Student: The target is the tRNA-binding domain of methionine--tRNA ligase from Methanocorpusculum labreanum. The site is a patch of strands and adjoining loops, with valines set among charged side chains.

The target sequence is: DVAKLDLRVGRVVKAERVPKTTKLLRLQVDIGTEVRQIVSGIADVYTPEEMVDKKIIVVVNLKPAKFRGEESNGMLFAAGEEASLLVPLKDVPEGTKVH

The starting 94-residue minibinder is: RNRLVEAVRRLARANDLPLLGAFPGSRPENYPIDPPPPDGEPVPGELDVFVAATADPARVEAVLRAAGFELLLPIERVSRNILLAYVRDRDARR

Structure prediction before any mutation:
């Protein structure tokens, strides 16, 4: 009995580097029912500017975590060591469940 | 734990604003203060308030102002579904 991940499409509505870090981005992500803050170590692959308006796949059923004092209430879903973010191929609304 | 975030959550419930989230705010580089804060640093007393675009921006502004917040920039539509109000608590020094 493996715990199921709840994966949703989210749209990034604001993105910034976490101050005093080189690898962390702080994202505000619209998951359809709310905006969540997600902190992720992708800053060496993605810029804040290129993340704004991107639709991405988000794990929404994790316990909140903190990174350098910043709360993260979700996780980005990515492939490979280069952290290639998974995105919907066709446009779908924010909050759409992946199944 | 930001007391202003909780105040905005209560305000939104009391006024039926469709709040999507509220977070400590950071100033855009073009905001006219001297010197500007470092990019990405939260500024005490400032919030980013995300509201569903189903709300009337003028009503959102009126509710926030009546509660003692001032808008630092005009309300921005950041997507088809979301308005952003960037605000400061006028009593941030209490």
């Amino acid at each position: 009995d493996v715990a199921k991940l709840d994966l949703r499409v989210g749209r990034v509505v604001k993105a910034e580097r976490v101050p005093k870090t080189t690898k962390l981005l702080r994202l505000q992500v619209d998951i359809g029912t709310e905006v969540r803050q997600i902190v992720s170590g992708i800053a060496d692959v993605y810029t804040p500017e290129e993340m704004v308006d991107k639709k991405i796949i988000v794990v929404v059923n994790l316990k909140p975590a903190k990174f350098r004092g910043e709360e993260s209430n979700g996780m980005l879903f990515a492939a490979g060591e280069e952290a290639s973010l998974l995105v919907p191929l066709k446009d779908v609304p924010e909050g759409t469940k992946v199944h | 734990r930001n007391r202003l975030v909780e105040a905005v959550r209560r305000l939104a419930r009391a006024n039926d604003l469709p709040l999507l989230g509220a977070f400590p705010g950071s100033r855009p580089e073009n905001y006219p203060i001297d010197p500007p804060p470092p990019d990405g640093e939260p500024v005490p007393g400032e919030l980013d308030v995300f509201v569903a675009a189903t709300a009337d921006p003028a009503r959102v502004e009126a509710v926030l102002r009546a509660a003692g917040f001032e808008l630092l920039l005009p309300i921005e539509r950041v997507s088809r579904n979301i308005l952003l109000a960037y605000v400061r608590d006028r009593d941030a020094r209490r």

How do they meet?

Tutor: Every structure and binding outcome here is a computer prediction, not a measurement. Binder L20 pairs backbones with target V35, while binder F23 and F50 rest against target Q28 and V35. Binder D48 forms a salt bridge with target K14.

Student: Consider L20R/E41R as the first trial. Does it raise, lower, or preserve predicted binding?

Tutor: It raises predicted binding. Binder R20 keeps the backbone hydrogen bond to target V35 and still touches E34, though it gives up leucine's packing against that valine. In a loop, binder R41 leaves target P19 and approaches the like-charged K20. Arginine may suit the acidic target E34, but neither mutation is isolated. Both enter the template, the best design so far.

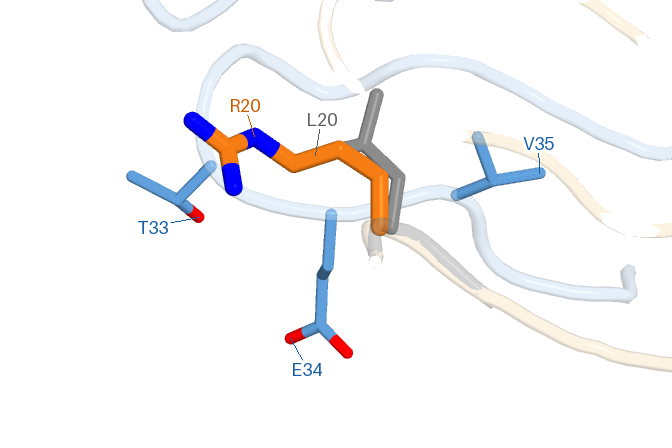
L20R beside target T33, E34 and V35, with the old side chain gray, the new one orange and target residues blue. Throughout, dashed lines are the polar contacts of just the one model drawn; the text goes by what most predictions agree on, which may be fewer bonds.

Student: R20E/N30V: good idea or bad idea for binding?

Tutor: Bad idea; predicted binding drops sharply. Binder E20 keeps the strand pairing and adds a hydrogen bond to target E34's backbone, but the two acids plausibly repel. Binder loop position 30 has no lasting contact either way, and contacts with target R26 and E16 disappear.

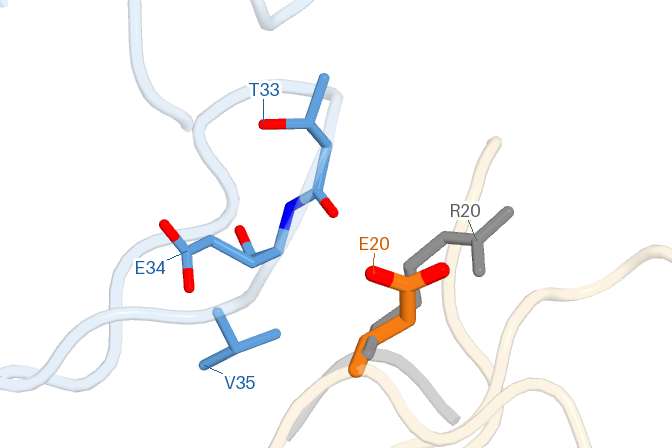
R20E beside target T33, E34 and V35.

Student: Does R20L/S79W make the association less stable?

Tutor: Yes, the modelled association is far less stable, with no reliable placement for the binder. Its S79, on the fourth strand, hydrogen-bonds to target D30 in the template. Since the starting binder docks with L20, the bulky tryptophan is the likelier problem.

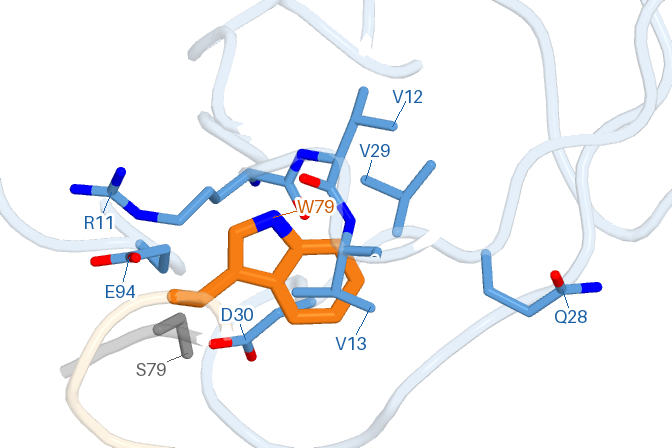
S79W overlaid on the template's pose, near target R11, V13 and D30.

Student: Is P28V/S79D a stronger binder than the template, or a weaker one?

Tutor: A much weaker one, by prediction. Binder D79 trades the hydrogen bond to target D30 for contact with R11, and its charge lands near target D30 and E94, which probably repel it. In the binder's loop, V28 keeps proline's contact with target E16 but loses K14.

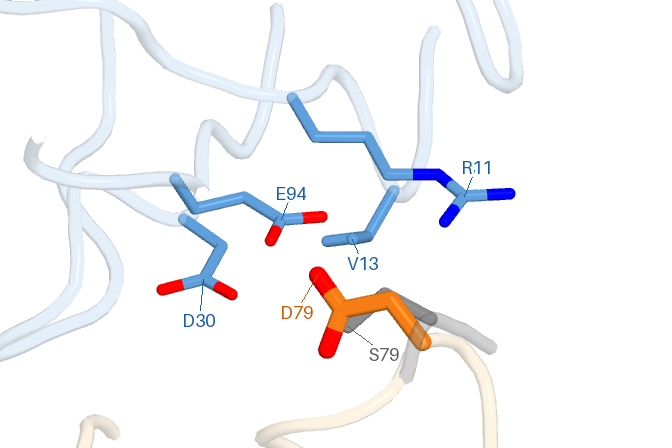
S79D among target R11, V13, D30 and E94.

Student: Consider N30R/F50K. Does binding rise, fall, or hold?

Tutor: Predicted binding falls steeply, and the docking becomes uncertain. In the template, binder N30 has no steady partner, while F50, on the second strand, covers target V13, Q28 and V35. Charged lysine is presumably a poor cover for those valines.

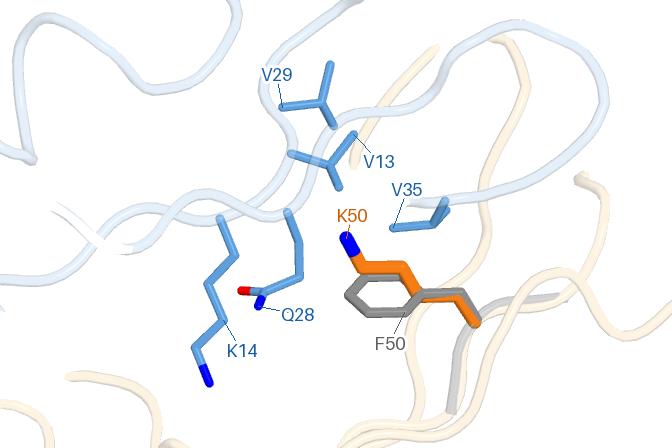
F50K overlaid on the template's pose, near target V13, Q28 and V35.

Student: N30V/I82F: good idea or bad?

Tutor: Bad; computed binding drops a long way. On the binder's fifth strand, F82 adds target E34 to isoleucine's contacts with D30 and V35, while binder R20 loses its hold on that glutamate. The ring may crowd the arginine, though N30V, still without a contact, could contribute.

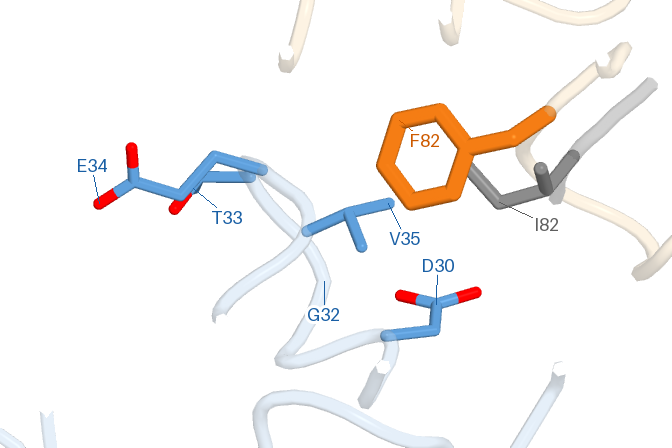
I82F beside target D30, E34 and V35.

Student: Does P18E/I82H destabilize the association?

Tutor: Yes, it is predicted to be less stable. Binder H82 hydrogen-bonds to target D30 instead of packing there, and touches E34 and V35. Binder P28 loses target E16, and binder loop position 18 stays unengaged. Isoleucine's shape may fit better than a ring, but the contacts don't settle it.

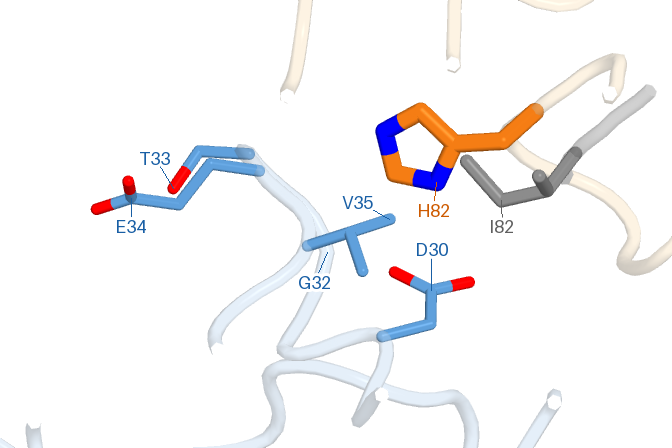
I82H beside target D30, E34 and V35.

Student: Which describes F69Y/N81K: stronger than the template, or weaker?

Tutor: Stronger in the prediction, so both mutations join the template. Binder N81 only grazes target D30 and E94, whereas lysine reaches from that loop to form a salt bridge with E94. Binder R80 loses its own bridge to that glutamate, so the net gain is hard to explain. Binder position 69, on the third strand, has no steady contact before or after.

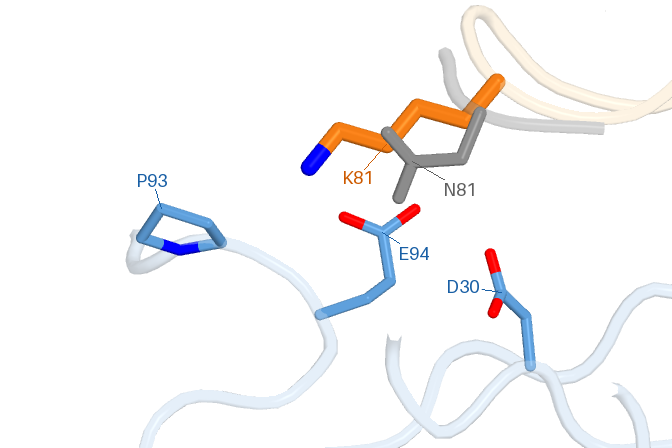
N81K near target D30, P93 and E94.

Student: Consider D39F/K81N. Does it raise, lower, or preserve binding?

Tutor: It roughly preserves predicted binding, and the template stays. Binder loop position 39 only brushes target P19 with either side chain. Binder N81 gives up the bridge to target E94, suggesting that this bridge is dispensable.

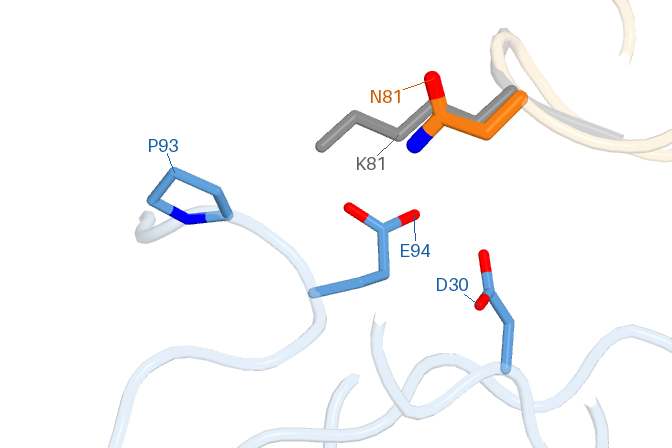
K81N near target D30, P93 and E94.

Student: F23R/S26E: good idea or bad idea?

Tutor: Bad idea; expected binding plunges, with no dependable arrangement. In the template, binder F23 lies across target Q28, V35, R36 and Q37, and binder S26 hydrogen-bonds from its loop to target K14, E16 and R26. The mutations may spoil both a flat packing surface and a snug polar fit.

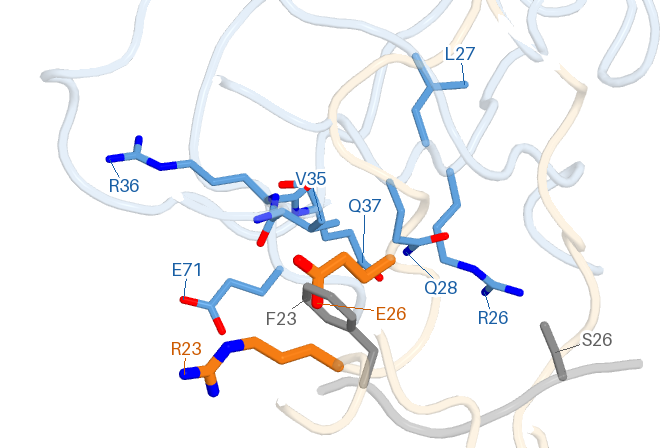
F23R/S26E overlaid on the template's pose, near target R26, Q28, V35 and Q37.

Student: Does K81N/L84D make the association less stable?

Tutor: No, the modelled association becomes more stable, and this is the new template. Binder position 81 swaps its bridge to target E94 for a hydrogen bond and packing with target D30. Binder S79 also bonds to that aspartate, and binder R80 gains a backbone hydrogen bond with target E94. Binder position 84, on the fifth strand, has no steady contact either way. Since K81N brings no gain alongside D39F, L84D may help indirectly.

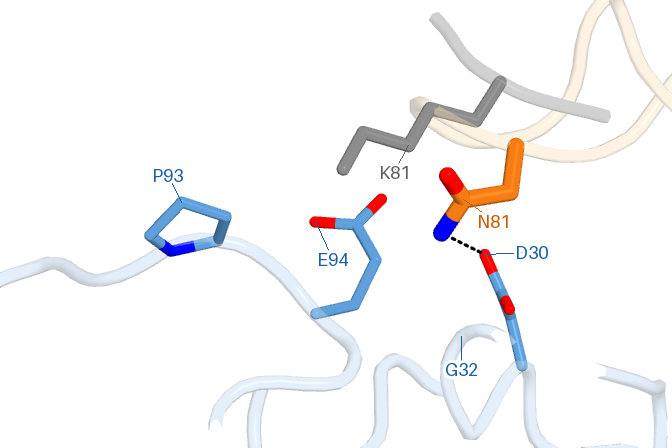
K81N near target D30, G32, P93 and E94.

Student: Is P28R/S79L a stronger binder or a weaker one?

Tutor: A far weaker one in the model, which cannot place it reliably. In the template, binder P28 just skims target K14 and E16, while binder S79 nestles against target D30. Leucine cannot supply serine's hydrogen bond, which fits a need for a small hydroxyl side chain there.

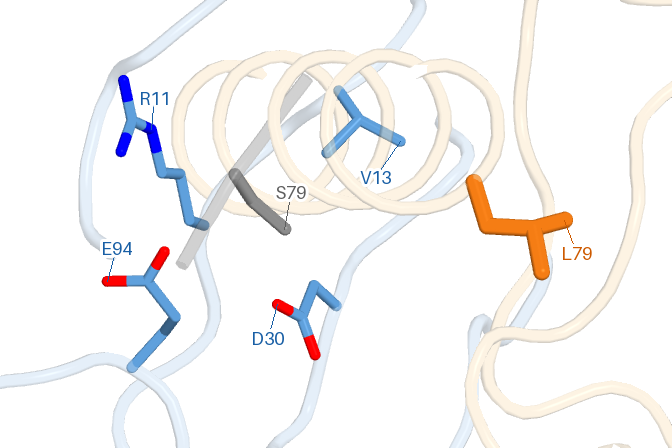
S79L overlaid on the template's pose, near target R11, V13, D30 and E94.

Student: Consider F50L/R80P. Is binding raised, lowered, or preserved?

Tutor: Predicted binding is greatly lowered. Binder L50 keeps target V35 but no longer reaches V13 or Q28, so hydrophobicity alone may not suffice. Binder loop residue 80 leaves target P93 and E94 for R11, and binder S79 loses target D30. Either mutation could be responsible.

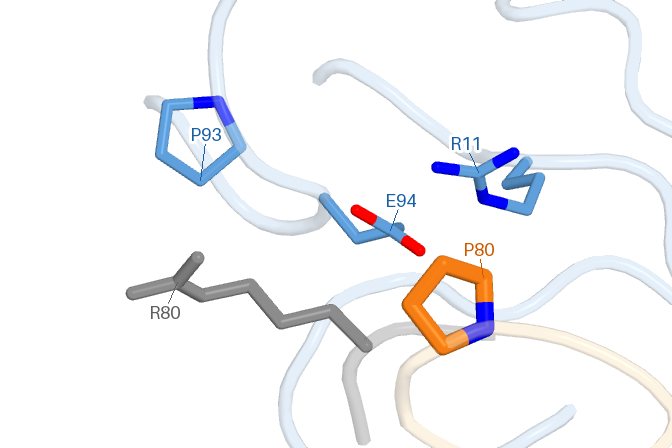
R80P near target R11, P93 and E94.

Student: And I75V/I82F, good idea or bad?

Tutor: Bad; modelled binding drops heavily. Binder loop position 75 stays out of steady contact. Binder F82 spreads onto target T33 and E34, but binder S79 stops packing against target D30, and binder R80 loses its hydrogen bond to target E94. Again, the ring seems to disturb nearby contacts.

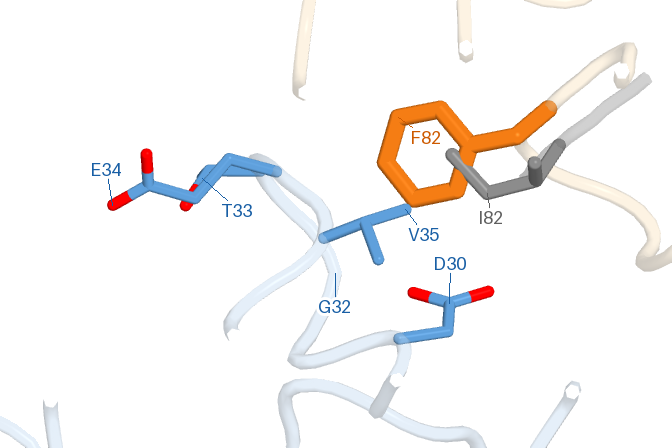
I82F beside target D30, T33, E34 and V35.

Student: Does R20W/G40Y make the complex less stable?

Tutor: Yes, much less stable, as computed. Binder W20 keeps the strand pairing and extends across target G32 through V35, while binder Y40 loses glycine's backbone hydrogen bond to target R26. The binder shifts and sheds contacts with target D30 and E94, perhaps to accommodate the added bulk.

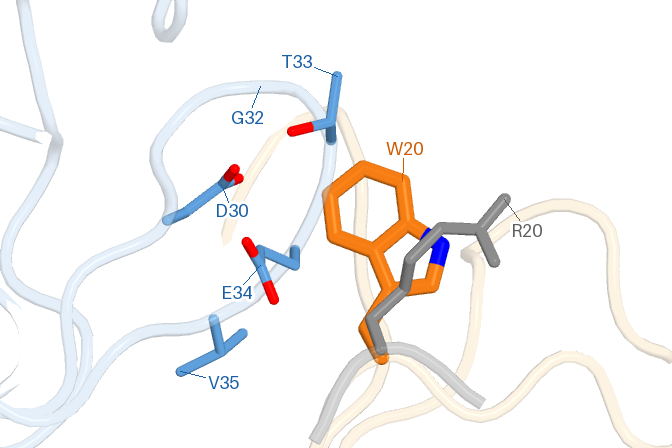
R20W beside target G32, T33, E34 and V35.

Student: Stronger or weaker with P28T/F50E?

Tutor: Far weaker by prediction, with no trustworthy docking. Binder P28 hardly meets the target in the template, so suspicion falls on F50E, which replaces the ring covering target V13 and V35 with a charge that is costly to bury.

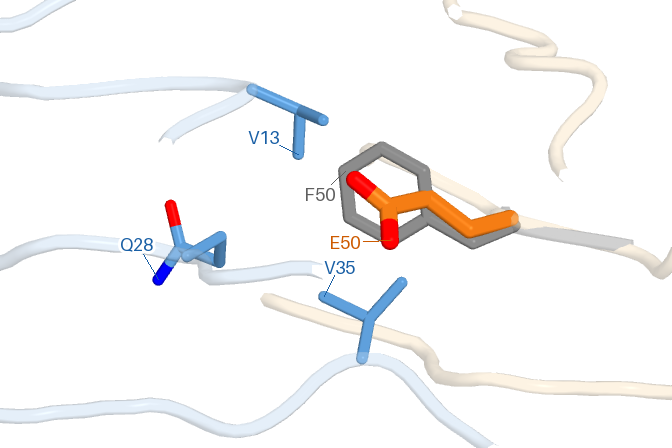
F50E overlaid on the template's pose, near target V13, Q28 and V35.

Student: Consider D48Y/F50V. Does it raise, lower, or preserve binding?

Tutor: It lowers predicted binding severely and leaves the binder's position uncertain. Both mutations sit on its second strand. Tyrosine cannot keep aspartate's salt bridge to target K14, and valine is probably too short to span target V13, Q28 and V35.

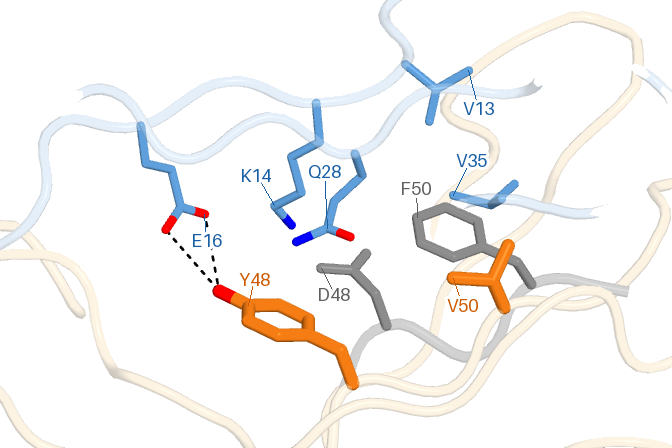
D48Y/F50V near target V13, K14, Q28 and V35.

Student: R1Y/R80K: good idea or bad idea for binding?

Tutor: Bad idea; expected binding falls sharply. The binder's first residue makes no stable contact in either form. Binder K80 only grazes target E94, where arginine has a backbone hydrogen bond and also leans on target P93. Packing against target D30 thins too, although binder D84 gains a salt bridge to target K14. Arginine's shape may matter beyond its charge.

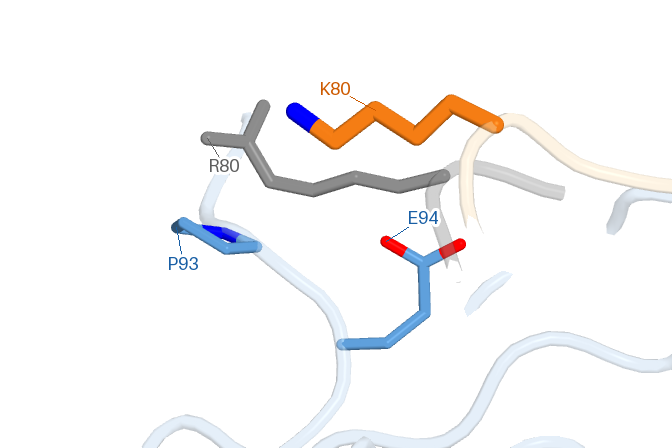
R80K near target P93 and E94.

Student: Which design is best overall?

Tutor: The one carrying L20R/E41R/F69Y/L84D, with binder position 81 back to asparagine. It is predicted to bind far better than the start, with a confidently modelled interface.

Its sequence is: RNRLVEAVRRLARANDLPLRGAFPGSRPENYPIDPPPPDGRPVPGELDVFVAATADPARVEAVLRAAGYELLLPIERVSRNILDAYVRDRDARR

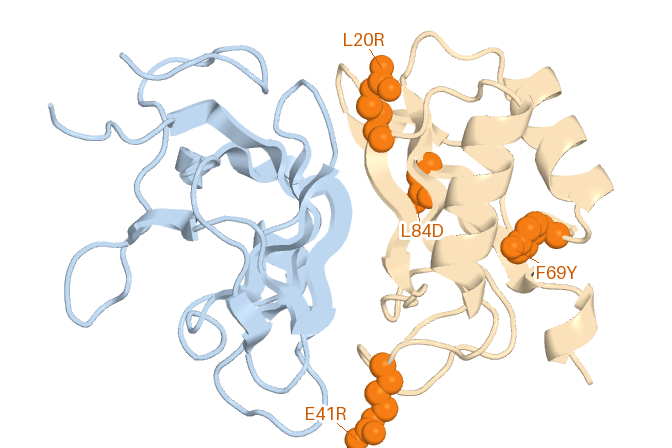
The final complex, with the target pale blue, the binder pale orange and side chains that differ from the start as orange spheres.

Student: What does this target want from a binder?

Tutor: The predictions favor backbone pairing between binder R20 and target V35, with binder phenylalanines 23 and 50 covering the patch around target V13, Q28 and V35. They favor the binder's small polar S79 and N81 and its branched I82 around target D30, and binder R80 against target P93 and E94. At the rim, they favor an acidic binder D48 and a small S26 by target K14, and binder G40 by target R26.

The mutations come in pairs, so each preference is an inference. Still, the predictions argue against charging either phenylalanine or shrinking F50, putting acids at binder positions 20 or 79, replacing R80, or adding bulky rings at 20, 40, 79 or 82, even where a ring touches more of the target.